# Mutating a minibinder against a YbaB/EbfC family protein

A lone tryptophan stands out in the leucine-rich, mostly helical site on this target, a YbaB/EbfC DNA-binding family protein from Actinoplanes. Every structure and binding effect described here is computed, not measured.

Target sequence: MDSEELAGLLEEGEELARTAQSAATAPAGPGSDETGSVRVTVDAQGQVAEVSVAAGWKRERGPEGLPAAVIEAVRDALSRRLAAWGEAYGEGKPEMPGPMEKGQGDFQRKLGELATRRMSAEDRRAALSELLSLLEAVERGLDEVDGQLESTLGATHTGHSPDRHVAVTVTGGGEVVDVRFGREWLRGAHEINIGRQTTAAFRSAYEKAAAHGVQQLIAGSPLGAAQRETQDPFGLARRLKLTSDEGTRW

Starting binder sequence: DREDLAKAALRLIKRLYDKYKEPVKEVLKAGDSSSSARAKKLEVEQDYIDRMKILLVLALFILTGDPDDDDDDDETVELLAKIIDIVMKRLDR

That tryptophan, target W85, meets the first of the binder's three helices. Each mutant is compared with the template, meaning the best design so far.

## V57→L/R93→N

What does V57→L/R93→N do? It is predicted to impair binding severely. In the template, V57 on helix 2 rests against target L6 and L10, and terminal R93 forms a salt bridge with target D143. Leucine adds bulk and asparagine removes the charge, but the mutant has no reliable pose to show which matters.

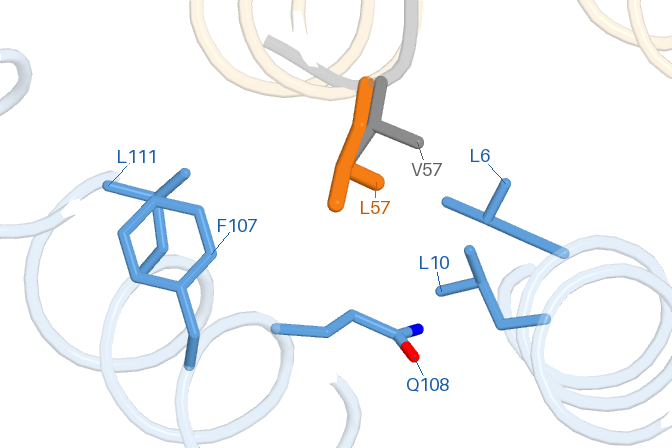
V57→L near target L6, L10 and F107, with the old side chain gray, the new one orange and target residues blue. Here and below, any dashes link polar atoms that lie close in one sampled model; some don't hold up in repeat predictions, and the text doesn't count them.

## V24→I/Y48→E/D66→A

How does V24→I/Y48→E/D66→A fare? It scores far below the template. V24 on helix 1 normally meets target W85 and Y89, Y48 on helix 2 covers target V138 and L142, and loop residue D66 only grazes the target. A glutamate may suit Y48's nonpolar patch poorly, though the mutant's placement is uncertain.

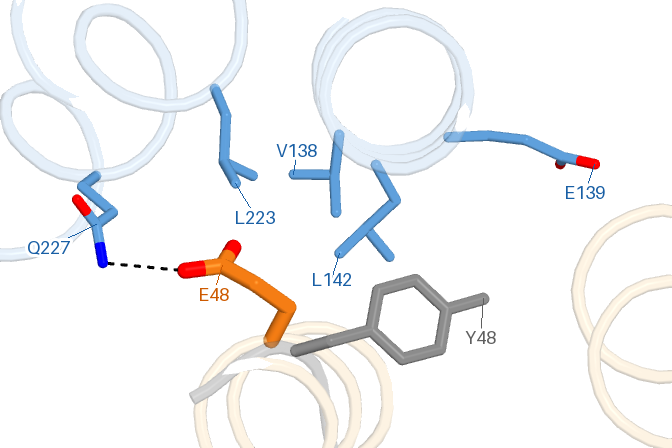
Y48→E with target V138, E139 and L142.

## L10→F/K41→Q/I83→W

What follows from L10→F/K41→Q/I83→W? A much weaker binder is expected. Binder L10 lies against target M1, L6 and L9, K41 against target L149 and L153, and I83, on helix 3, against target L132 and L135. The aromatic rings might crowd these surfaces, but no dependable model shows it.

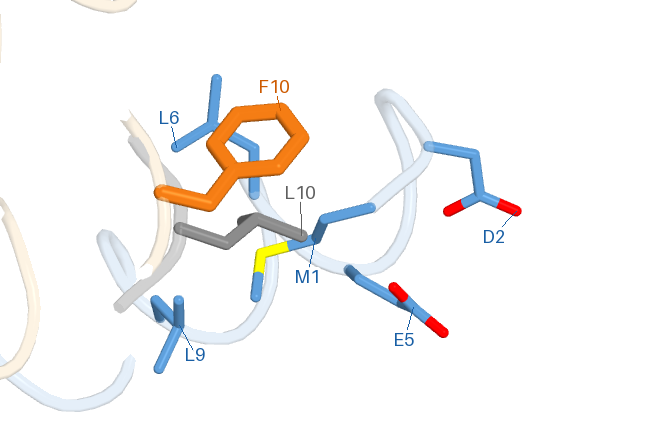
L10→F with target M1, L6 and L9.

## R51→Q/F61→M/D73→H

How does the complex take R51→Q/F61→M/D73→H? The mutant is predicted to destabilize it. On helix 2, R51 hydrogen-bonds to the backbone of target T230, and F61 sits among target L6, L111, L114 and A115. On helix 3, D73 pairs with target R125. The new pose is too uncertain to reveal which contacts survive.

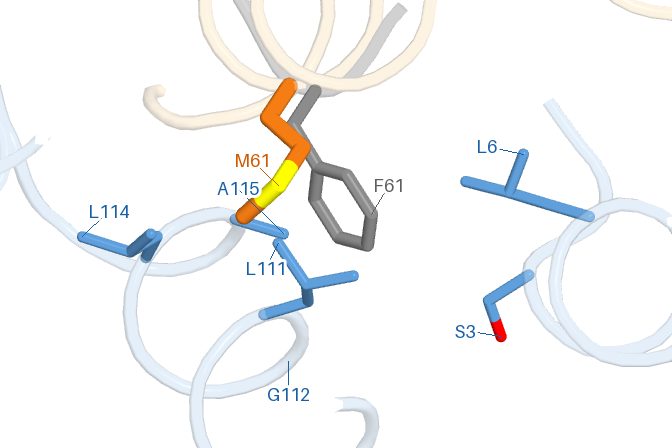
F61→M with target L6, L111 and L114.

## R51→T/L55→I

What about R51→T/L55→I, both on helix 2? The pair is predicted to improve binding. T51 gives up arginine's contacts with target Q227 and T230 and meets target V138. I55 keeps target L134 and L135 and trades T230 for L131. Compact, branched side chains may fit this nonpolar stretch better, though neither mutation is tested alone. Both enter the template.

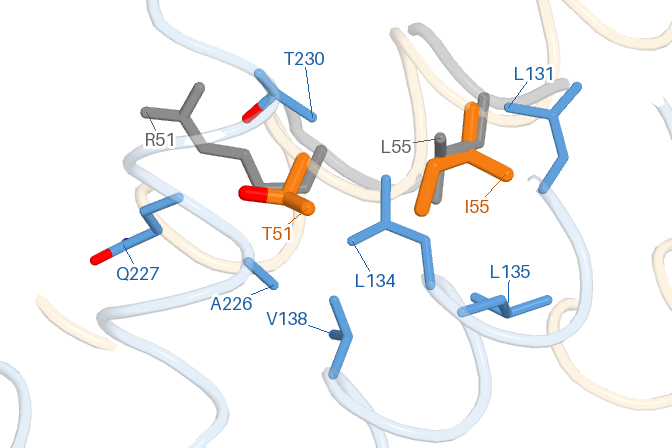
R51→T and L55→I with target L131, L134, L135 and V138.

## L10→K/S36→Q/Q46→K/V57→T

Where does L10→K/S36→Q/Q46→K/V57→T land? It scores above the template and replaces it. Binder K10 keeps only target M1, while Q36 on helix 2 shifts from target G174 to L78. Position 46 has no lasting contact either way, and T57, close to valine in shape, still meets target L10. Binder V44 gains target L149. These contacts do not single out a cause.

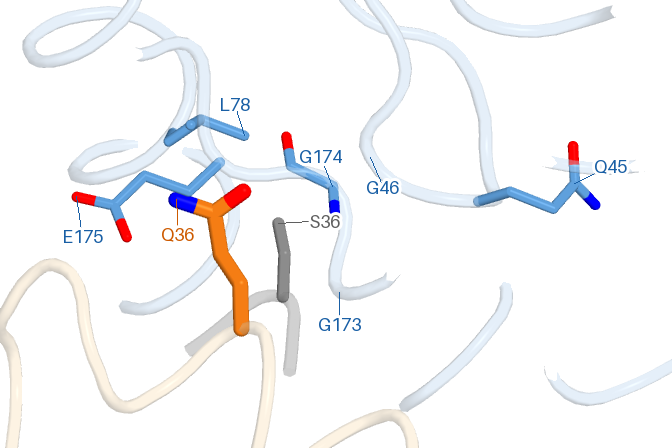
S36→Q with target G46, L78 and G174.

## I13→M/K41→L/I86→V

Does I13→M/K41→L/I86→V make a difference? It is predicted to be harmless but no help, so the template stays. M13 on helix 1 moves from target L9 to L6 and L10. L41 keeps target L149 and L153, and V86 on helix 3 keeps target L135 and E139. Leucine may simply stand in for lysine's hydrocarbon stem.

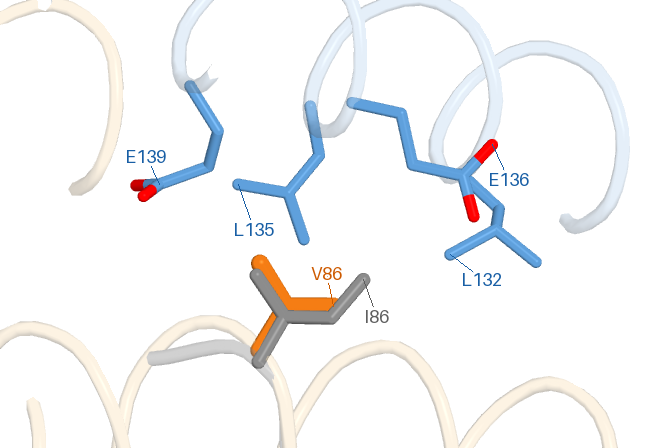
I86→V with target L135 and E139.

## D47→T/L63→F/G65→A

What comes of D47→T/L63→F/G65→A? It is predicted to stabilize the complex and becomes the template. T47 on helix 2 keeps target Q227 and adds L223, plausibly a better neighbor for threonine than for a carboxylate. F63 only brushes target R124, whereas leucine had no steady partner. In the loop, glycine grazed target R117 and A65 now rests on target M119. Added nonpolar contact may explain the joint gain.

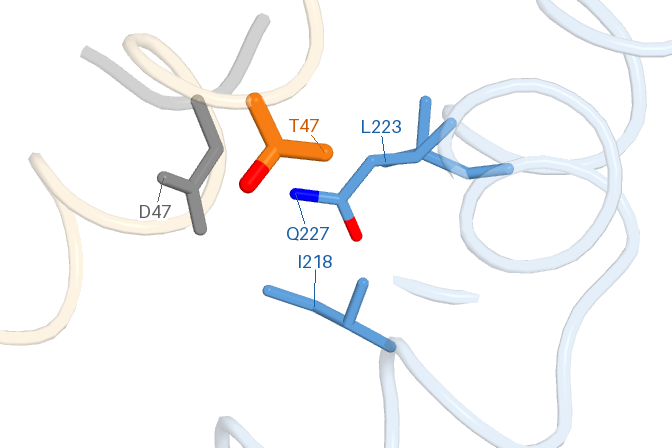
D47→T with target I218, L223 and Q227.

## V44→T/F61→I/R90→H

What is the effect of V44→T/F61→I/R90→H? This mutant is expected to be a weaker binder. T44 on helix 2 keeps target I218 but loses V145 and L149. I61 keeps target L111, exchanging G112 and L242 for L6 and L114. H90 on helix 3 still touches target E139 and L142, but arginine's salt bridges to target E139 and D143 vanish. Lost packing and lost charge could both contribute.

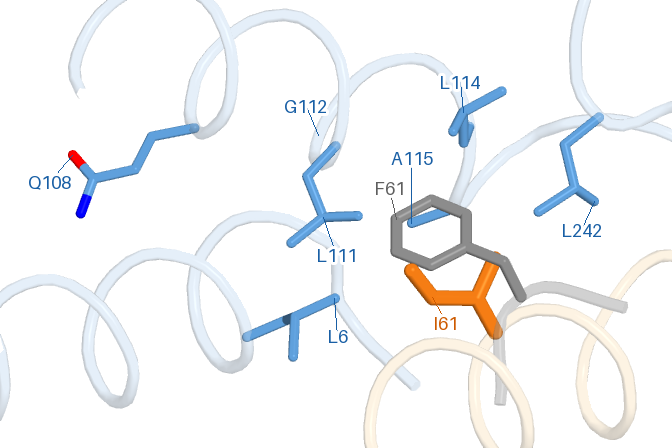
F61→I with target L6, L111, L114 and L242.

## R2→I/Y48→K/I83→V

How does R2→I/Y48→K/I83→V compare? It is predicted to be harmful. I2, at the start of helix 1, removes a positive charge near target R124, and V83 retains target L132 and L135. K48 keeps target L142 but loses V138 and the hydrogen bond to target E139. The tyrosine is a plausible thing to miss, since the mutant carrying Y48→E also scores lower.

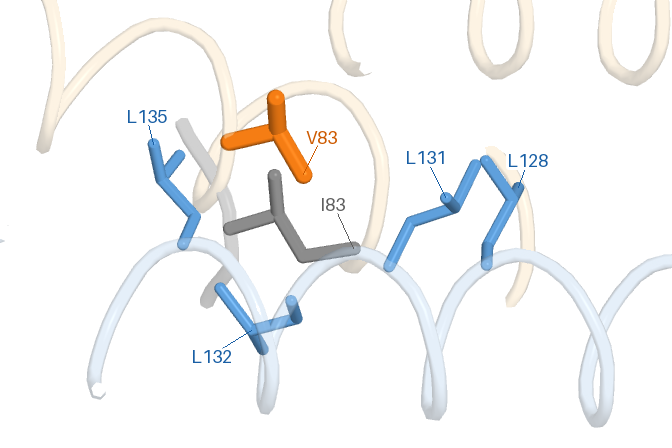
I83→V with target L132 and L135.

## I83→F/R90→P

And I83→F/R90→P, both on helix 3? The pair scores below the template. F83 extends isoleucine's contacts to target L128 and L131, but P90 scarcely reaches target E139 and forms no salt bridges. Proline may also disturb the helix end. Together with the R90→H mutant, this suggests the arginine matters, though a cost from F83 remains possible.

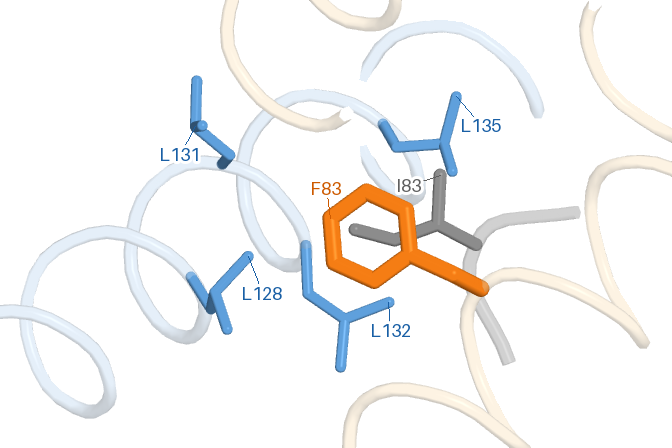
I83→F with target L128, L131, L132 and L135.

## K21→R/I54→V

What changes with K21→R/I54→V? Predicted binding is about the same, and the template stays. R21 on helix 1 meets target L16 as lysine does, and V54 on helix 2 keeps target T230 and P233. Both mutations preserve the side chain's character, which may be all these spots require.

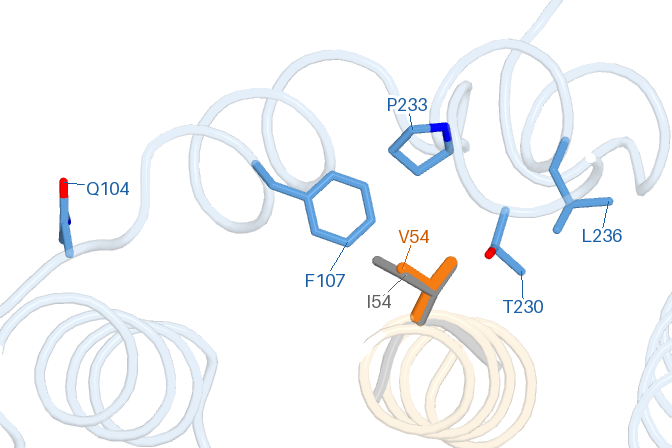
I54→V with target T230 and P233.

## K53→R/D66→G

Does K53→R/D66→G shift anything? It scores level with the template and is not kept. R53 on helix 2 leaves target Q104 for target L10 and a salt bridge with target E14. G66 loses the backbone hydrogen bond to target R117. The effects may cancel, or both may be small.

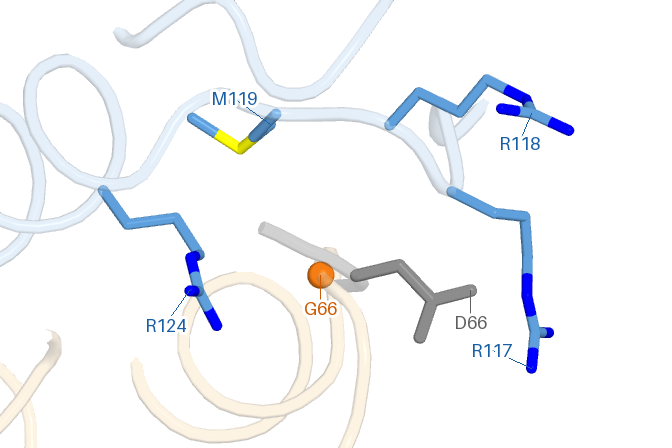
D66→G with target R117, M119 and R124.

## K14→A/I54→V/F61→D/D68→E

How does K14→A/I54→V/F61→D/D68→E turn out? It is predicted to be neutral and is set aside. A14 on helix 1 moves from target L9 to M1, and V54 keeps target T230 but not P233. D61 gives up phenylalanine's packing and only skims target G112 and A115. In the loop, E68 trades a salt bridge with target R118 for packing and backbone hydrogen bonds at target R118 and M119. Either these compensate, or the ring contributes little.

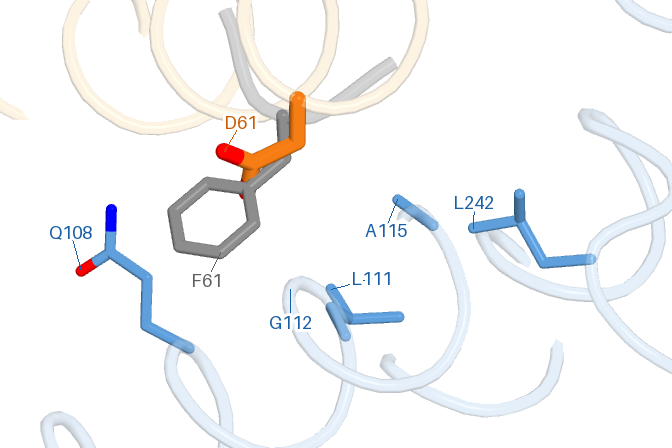
F61→D with target L111, G112 and A115.

## R2→E/K21→N/G31→W/F61→I

What results from R2→E/K21→N/G31→W/F61→I? The mutant is expected to bind about as well as the template, which stays. E2 removes the like charge near target R124 but finds no stable partner, and N21 loses target L16. Loop residue W31 rests on target L82, which glycine only grazed. I61 keeps target L111 and meets A115. Its tolerance here suggests that the V44→T/F61→I/R90→H mutant suffers more from its other mutations.

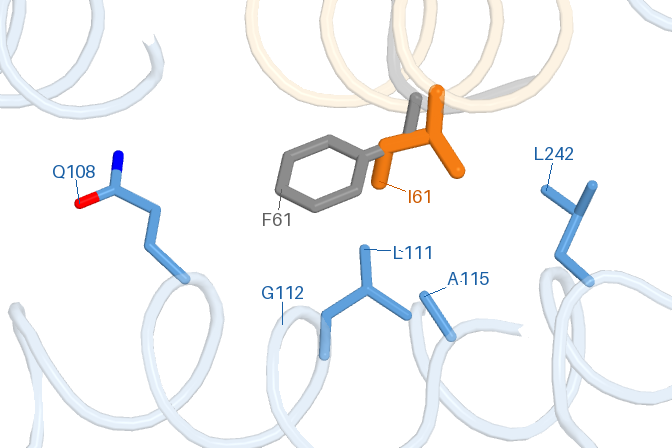
F61→I with target L111, G112 and A115.

## What does this target want from a binder?

The best design carries R51→T/L55→I, L10→K/S36→Q/Q46→K/V57→T and D47→T/L63→F/G65→A. It scores far above the starting binder, and its interface is modelled with confidence.

Final binder sequence: DREDLAKAAKRLIKRLYDKYKEPVKEVLKAGDSSSQARAKKLEVEKTYIDTMKIILTLALFIFTADPDDDDDDDETVELLAKIIDIVMKRLDR

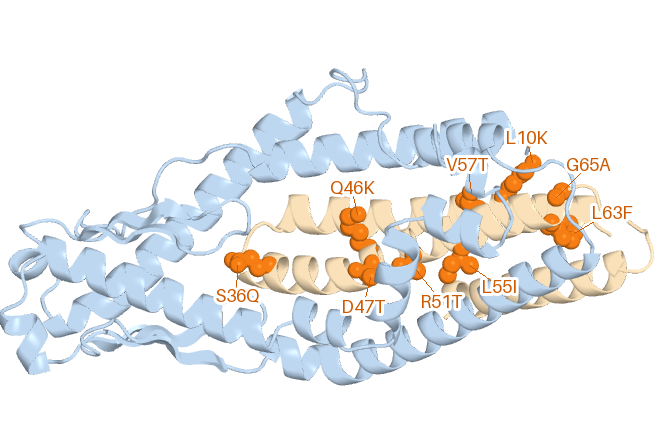
The whole final complex, with the target pale blue, the binder pale orange and side chains that differ from the start as orange spheres.

The predictions favor a nonpolar core along binder helices 2 and 3. Binder I55, L58, I62, L79 and I83 cover the target's leucines from L128 to L135, and V44 meets target V145, L149 and I218. Compact threonines at binder positions 47 and 51, beside target L223 and A226, belong to favored mutants, as does A65 against target M119.

Around that core, the predictions favor keeping binder Y48, whose ring covers target V138 and L142 and whose hydroxyl can reach E139. They also favor binder R90, paired with target E139 and D143. The binder's acidic D68, D73 and E75 complement target R118, R124 and R125, while binder positions 21, 54 and 61 appear more forgiving.

Mutants with a charge at binder position 48, no arginine at 90, an aromatic ring at 10 or 83, or leucine at 57 all score lower, so the predictions argue against these choices. Each comes with other mutations, which leaves its individual effect an inference.